Engineer: The target is a DUF61 family protein from the TACK group: MVLRLRIRVCCDKKCVEGLGIANSGFAGKEPEIALPQELVRELIGEEPSVILVERVLADGSRALLPRLSNFLNAYLVTEDRVEGPVRSYAYITKGRFILLNDALLSRLRVVIIDPFEGVWCFRDELGKRERRGA

The starting nanobody is: EVQLVESGGGVVQPGRSLRLSCAASGFSIELSNMHWVRQAPGKGLEWIGNIDGLGYTYYNPSLKSLVTISRDDSTNTLYLQMNSLRAEDTAIYYCARARGFWASSRDFDYWGKGTLVTVSS

Predicted starting complex, target first:
Amino acid sequence: MVLRLRIRVCCDKKCVEGLGIANSGFAGKEPEIALPQELVRELIGEEPSVILVERVLADGSRALLPRLSNFLNAYLVTEDRVEGPVRSYAYITKGRFILLNDALLSRLRVVIIDPFEGVWCFRDELGKRERRGA
Amino acid sequence: EVQLVESGGGVVQPGRSLRLSCAASGFSIELSNMHWVRQAPGKGLEWIGNIDGLGYTYYNPSLKSLVTISRDDSTNTLYLQMNSLRAEDTAIYYCARARGFWASSRDFDYWGKGTLVTVSS
């Protein structure tokens, strides 16, 4: 079992919701989010504007990865609390889940207690309350 | 425990195609950075390609027209399709998991035992 969180993602006034994965090994210095293609279509449209970002491959060769031109605003939604927005760089994942990097999780105040059992809390709840994933 | 088990190797004639499988257990390949690597007799390791944590595939430029990497998330299985096989494609083929999410990660924490492909008349 992995930690799953209910995530709202907005561009301007339009929003979508989905399950986000919190323990994917997705790391960086800036908040980053990856959305399934279906959610990008719903949120932005069929042909979103992209910026090409260079990636160095395992053999030292180079490739280009599309990043959305738009920043997206991410919210963590729980039954009693909504945290956000966090302005995030956005990628398109070919998978079915929203992916959240560690900088985004930090800004959403997520503390992962047990990633296998999906136990977490908000930073201000550490030692006081534990939550389960969605 | 994490396990990777390659299969599908064997003796094939030049010009034929072959699909290798890598069955994963103990983790989900859907969110993983998975690689194919081969080692020809008496040679070093040669990187073939990968599928990263976003699902994008990347290939060694010298092999790009000859190979395709895919996965089946429902069976937790990684595939390598090889076409127009040549004698120089004779090698042990390994699947491996990289720790890093992105295509550029070269830190492989788990390897399969490999499957031998022999291309011979």
């Amino acid at each position: 079992m992995v930690l799953r969180l209910r995530i709202r993602v907005c561009c301007d006034k339009k929003c979508v919701e989905g399950l986000g994965i919190a323990n994917s090994g997705f790391a960086g210095k800036e908040p980053e989010i990856a959305l399934p293609q279906e959610l990008v279509r719903e949120l932005i449209g069929e042909e979103p504007s992209v910026i090409l970002v260079e990636r160095v491959l395992a053999d030292g060769s180079r490739a280009l990865l599309p990043r959305l031109s738009n920043f997206l605003n991410a919210y963590l939604v729980t039954e009693d609390r909504v945290e956000g927005p966090v302005r995030s760089y956005a990628y398109i994942t070919k998978g079915r889940f929203i992916l959240l990097n560690d900088a985004l999780l930090s800004r959403l105040r997520v503390v992962i207690i047990d990633p296998f059992e999906g136990v977490w809390c908000f930073r201000d709840e550490l030692g006081k309350r534990e939550r389960r994933g969605a | 425990e994490v396990q990777l088990v390659e299969s599908g190797g064997g003796v094939v004639q030049p010009g034929r195609s072959l699909r290798l499988s890598c069955a994963a257990s103990g983790f989900s390949i859907e969110l993983s950075n998975m690689h194919w690597v081969r080692q020809a007799p008496g040679k070093g390791l040669e990187w073939i390609g990968n599928i990263d944590g976003l699902g994008y595939t990347y290939y060694n430029p010298s092999l790009k027209s000859l190979v395709t990497i895919s996965r089946d998330d429902s069976t937790n299985t990684l595939y390598l399709q090889m076409n127009s096989l040549r004698a120089e494609d004779t090698a042990i083929y390994y699947c491996a998991r990289a720790r890093g999410f992105w295509a550029s990660s070269r830190d492989f924490d788990y390897w399969g035992k490999g499957t031998l492909v022999t291309v011979s008349s």

Where does it sit?

Analyst: Numbering each chain sequentially, nanobody W47, Y58, S104 and R106 meet the target's V56–A63 stretch. Nanobody L54, Y56 and W102 gather around target L65 and Y91–K94, while nanobody L31 and F101 reach target L99. All structures and binding effects here are computed estimates, untested by experiment.

Engineer: I'll call the best design so far the parent; changes are always in the nanobody. F101 touches target G25, F26 and L99, and R106 hydrogen-bonds to target A58's backbone. What happens to binding with F101L+R106Y?

Analyst: It's predicted to be roughly unchanged, so the parent stays. L101 touches target N23, F26 and L99, and Y106 lies against target L57 and A58. Nonpolar contact may offset the lost hydrogen bond.

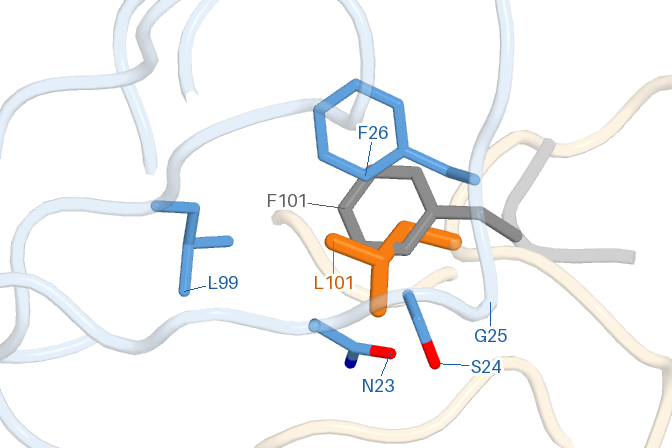
F101L near target F26 and L99, with the old side chain gray, the new one orange and target residues blue. In every panel, a dashed line is a polar contact in that particular model; the text counts only contacts that most of the models share.

Engineer: E30 forms a salt bridge with target R96, and G53 grazes target L99. If E30Y+G53Y were the only difference, would binding remain the same?

Analyst: No, it's expected to fall sharply, and no reliable pose emerges. Losing the charge pair or crowding a ring into glycine's space could be responsible.

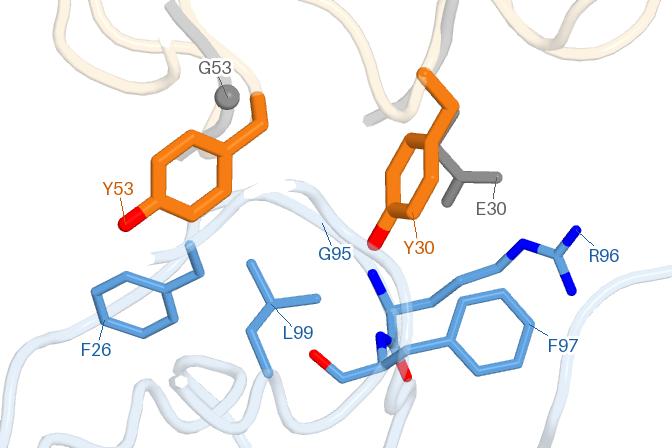
E30Y+G53Y overlaid on the parent's pose, near target R96 and L99.

Engineer: S104 touches target V56, and R106 bonds to target A58. Is S104I+R106T favourable or unfavourable?

Analyst: Neither; it looks neutral in the predictions and isn't kept. I104 still meets target V56, and T106 touches target A58 without the hydrogen bond, suggesting that bond is dispensable.

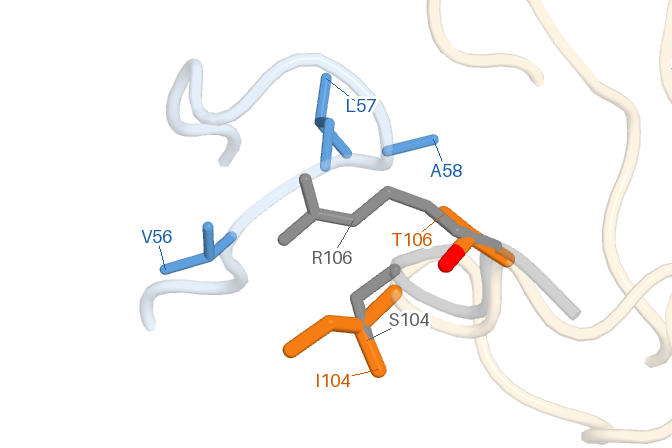
S104I+R106T beside target V56, L57 and A58.

Engineer: Y56 rests against target L65 and K94 and hydrogen-bonds to target I92's backbone. Changing it along with R106, does Y56V+R106D hold on as well as before?

Analyst: No, predicted binding is far weaker, with no dependable pose. Valine lacks tyrosine's reach and hydroxyl, and aspartate might repel target D59.

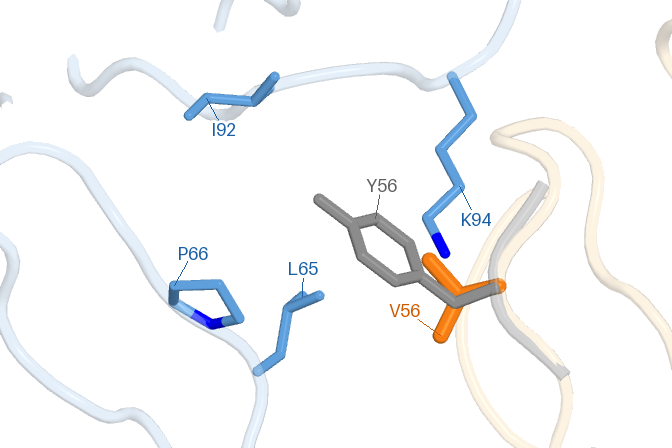
Y56V overlaid on the parent's pose, near target L65, I92 and K94.

Engineer: Returning to the partners of target R96 and A58, what happens with E30Q+R106Y?

Analyst: Modelled binding gets weaker. Y106 meets target L57 and A58, but Q30 has no steady contact, and S104 leaves target V56. Since R106Y appeared in a neutral mutant, the lost salt bridge is the likelier cause.

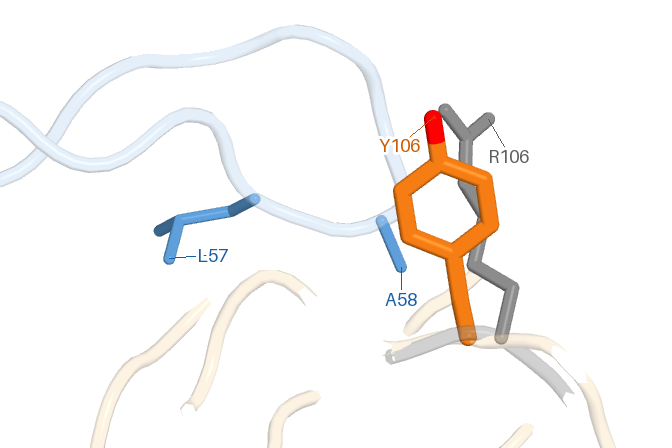
R106Y beside target L57 and A58.

Engineer: Y58 lies against target L57 and A63, and S105 brushes target A58. Would binding stay the same with Y58S+S105A?

Analyst: No, it's predicted to decrease. S58 reaches only target L57, A105 still just brushes target A58, and R106 loses its hold there. The tyrosine ring may help seat this whole stretch.

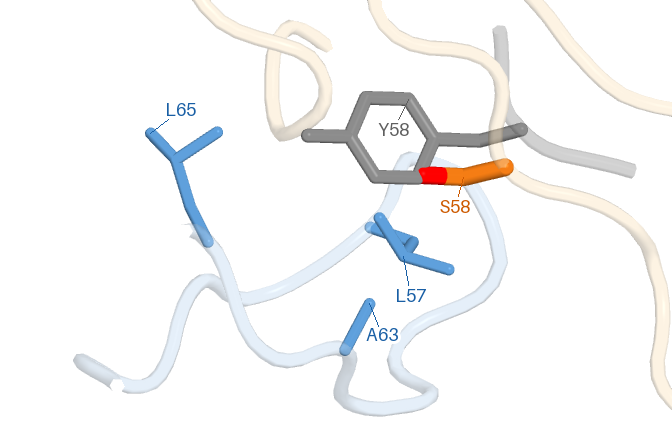
Y58S near target L57, A63 and L65.

Engineer: G53 and S105 only skim target L99 and A58, respectively. Is G53L+S105E favourable or unfavourable?

Analyst: Favourable in the predictions, and it becomes the parent. L53 meets target G25, and E105 forms a salt bridge with target R55. That arginine also gains a salt bridge from nanobody D52 and a hydrogen bond from nanobody Y58. Surrounding its positive charge plausibly helps, though neither change is isolated.

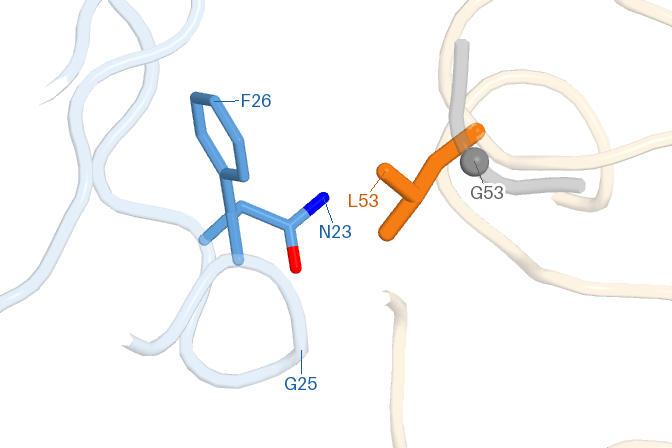
G53L beside target N23, G25 and F26.

Engineer: L31 now touches target V2 and I21, and its backbone bonds to target N23. Y56 still bonds to target I92. Does L31V+Y56T hold on as well?

Analyst: No, it's expected to hold far less well, and its placement is uncertain. Both replacements are shorter and branch near the backbone, so they may fall short of their partners.

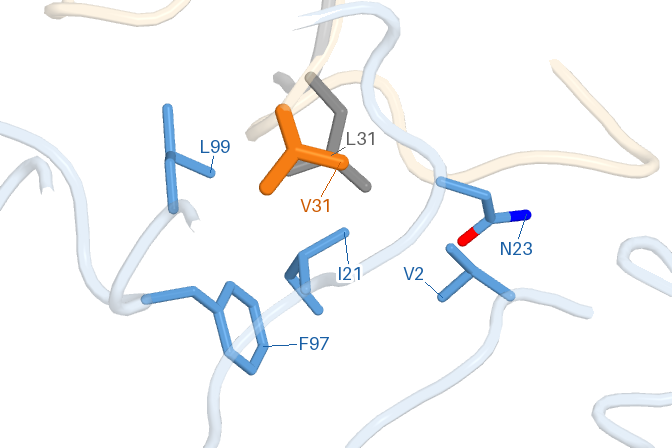
L31V near target V2, I21 and N23.

Engineer: Y58 and E105 both engage target R55. What happens if we go with Y58S+E105S?

Analyst: Predicted binding gets much weaker. S58 touches only target L57, S105 grazes target A58, and nanobody F101 loses its backbone bonds to target G25 and R55. Dismantling the contacts around the arginine is the likely cost.

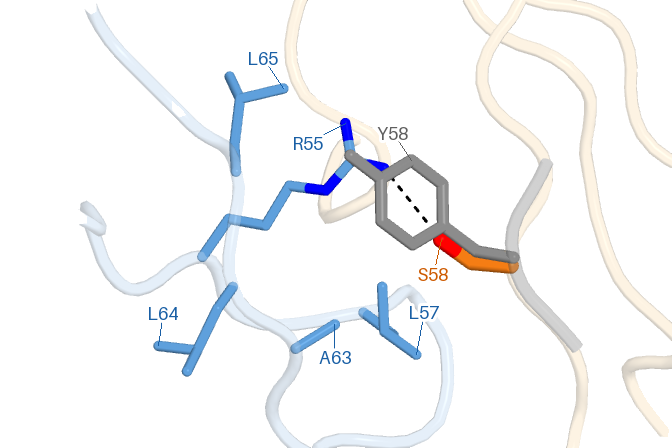
Y58S near target R55, L57 and A63.

Engineer: L54 touches target Y91 and T93, with backbone bonds to target T93 and K94. W102 bonds to target E32 and lies against target R55, L65 and Y91. Would L54D+W102N leave binding the same?

Analyst: No, computed binding drops steeply, leaving no trustworthy pose. Small polar side chains probably cover this largely nonpolar patch poorly.

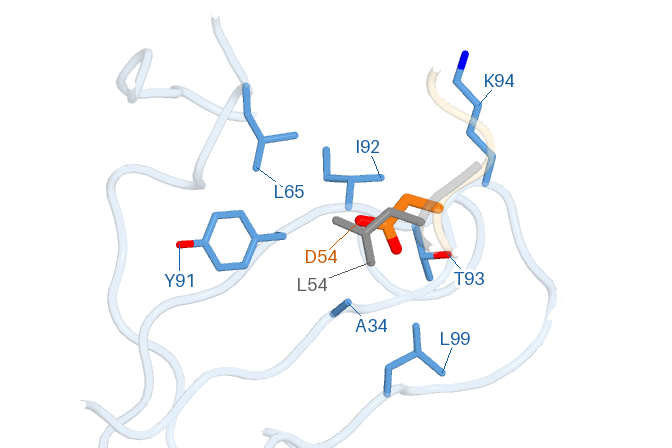
L54D overlaid on the parent's pose, near target Y91, T93 and K94.

Engineer: A98 has no steady target contact, and R106 now simply rests on target A58. Is A98G+R106Y favourable or unfavourable?

Analyst: Favourable, as modelled, so both changes carry forward. Y106 touches target A58 and bonds to it backbone to backbone, and nanobody F108 joins in against that alanine. Earlier R106Y mutants bring no gain, so glycine or the newer parent may let CDR3 settle differently.

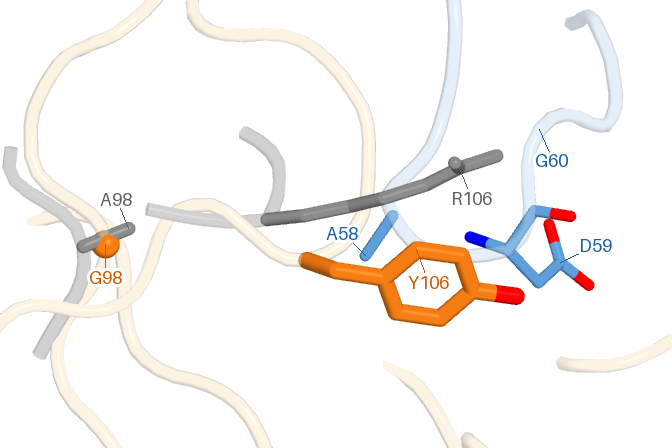
A98G+R106Y with target A58, D59 and G60.

Engineer: R99 makes no lasting target contact. F101 touches target F26, R55 and L65, with backbone bonds to target G25 and R55. Does R99K+F101L hold on as well?

Analyst: No, it's predicted to hold less well. L101 touches target G25 and F26 without either bond, while Y106's bond and F108's contact with target A58 disappear. Either change could be shifting CDR3.

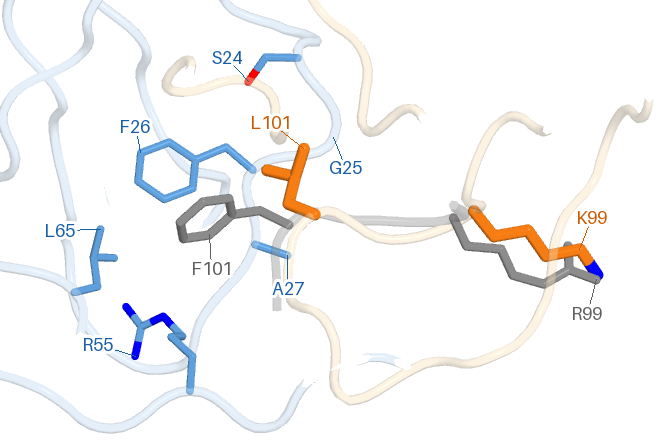
R99K+F101L with target G25, F26 and R55.

Engineer: Y56 bonds to target I92, and Y106 to target A58. What happens with Y56I+Y106R?

Analyst: Expected binding is much weaker, with no convincing pose. Earlier parents accommodate R106, so suspicion falls on isoleucine, which is nonpolar but offers neither ring nor hydroxyl.

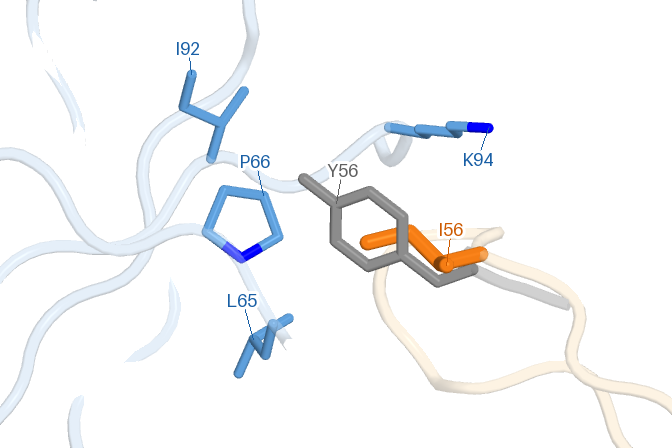
Y56I overlaid on the parent's pose, near target L65, I92 and K94.

Engineer: H35 hardly reaches target A58, while Y58 contacts target R55, L57 and A63. With H35L+Y58L, would binding remain the same?

Analyst: No, it's predicted to decrease greatly, and the pose is unresolved. Leucine cannot reproduce Y58's flat face or hydrogen bond, though replacing H35 might also disturb the support beneath the loops.

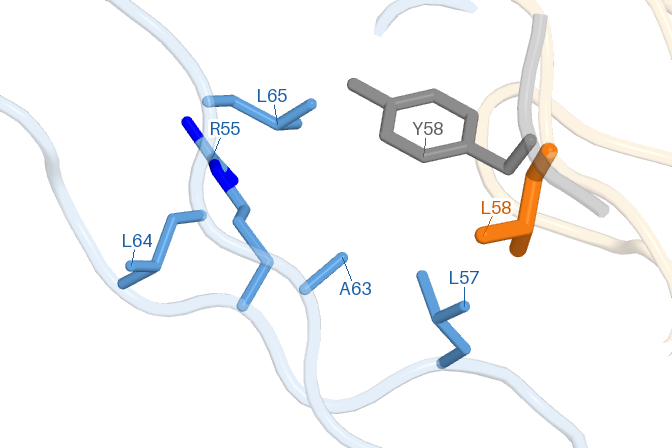
Y58L near target R55, L57 and A63.

Engineer: N33 has no stable target contact, and F101 sits against target F26, R55 and L65. Is N33D+F101L favourable or unfavourable?

Analyst: Favourable by prediction, making this the parent. L101 keeps target F26 and the backbone bond to target R55, though Y58 loses its bond to that arginine. D33 has no steady partner, so the contacts don't explain the gain. Other F101L mutants are neutral or worse, which hints at an indirect effect of the aspartate.

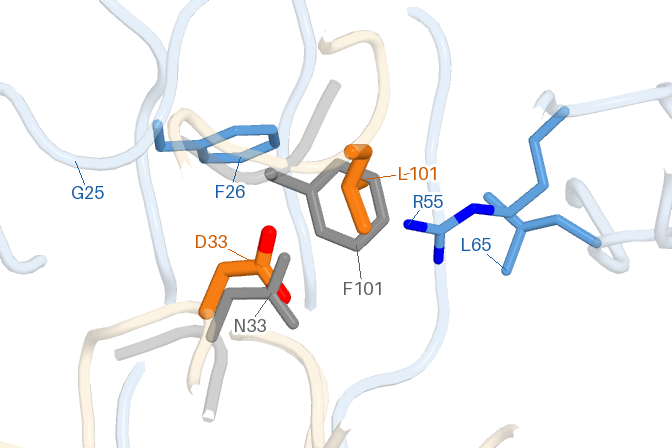
N33D+F101L with target G25, F26, R55 and L65.

Engineer: Y56 contacts target I92 and K94, and Y58 covers target R55, L57 and A63. Does Y56L+Y58A hold on as well as before?

Analyst: No, far less well in the predictions, with no settled pose. Removing both rings probably strips CDR2 of much of its contact surface.

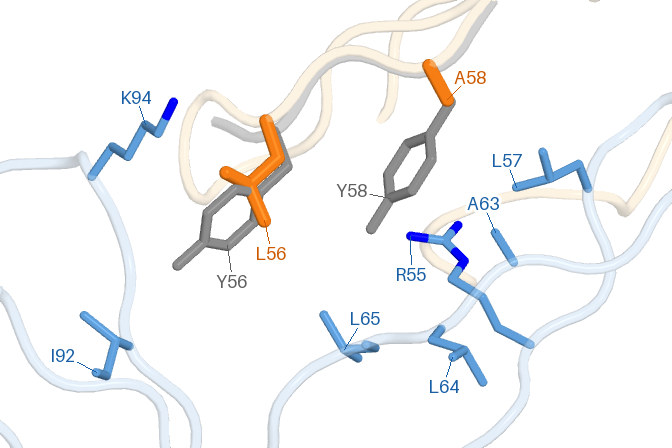
Y56L+Y58A overlaid on the parent's pose, near target R55, L57, I92 and K94.

Engineer: L53 now touches target F26, and L54 lies against target Y91 and T93. What happens with L53F+L54S?

Analyst: Modelled binding gets much weaker, and no pose is credible. Phenylalanine may crowd its neighbours, while serine gives up leucine's nonpolar bulk.

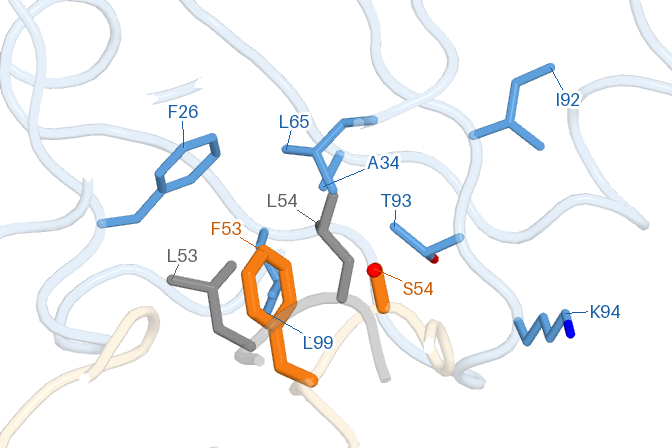
L53F+L54S near target F26, T93 and K94.

Engineer: Which design comes out best overall?

Analyst: The one carrying N33D+G53L+A98G+F101L+S105E+R106Y. It is predicted to bind far better than the start, with a confidently modelled interface: EVQLVESGGGVVQPGRSLRLSCAASGFSIELSDMHWVRQAPGKGLEWIGNIDLLGYTYYNPSLKSLVTISRDDSTNTLYLQMNSLRAEDTAIYYCARGRGLWASEYDFDYWGKGTLVTVSS

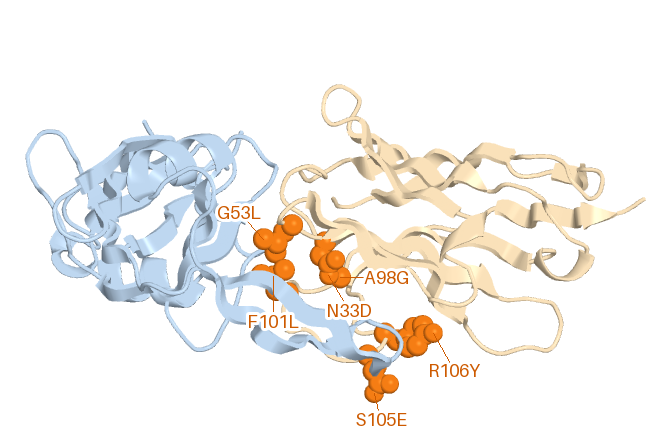
The final complex, with the target pale blue, the nanobody pale orange and side chains that differ from the start as orange spheres.

Engineer: What does this target want from a binder?

Analyst: The predictions favour nanobody tyrosines at 56, bonding to target I92's backbone, and at 58, covering target R55, L57 and A63. They also favour nonpolar bulk, with nanobody L54 and W102 around target Y91, leucines at 53 and 101 against target F26, and nanobody L31 against target V2 and I21.

Acidic side chains suit the arginines: nanobody E30 pairs with target R96, and nanobody D52 with target R55. Nanobody E105 initially pairs with that same R55 but ends up against target A58–G60, a loop also held by nanobody W47, Y106 and F108.

The predictions argue against shrinking the tyrosines at 56 and 58, neutralising E30, putting small polar residues at 54 and 102, or placing a ring at 53. Every mutant combines two changes, so each single-position preference remains an inference.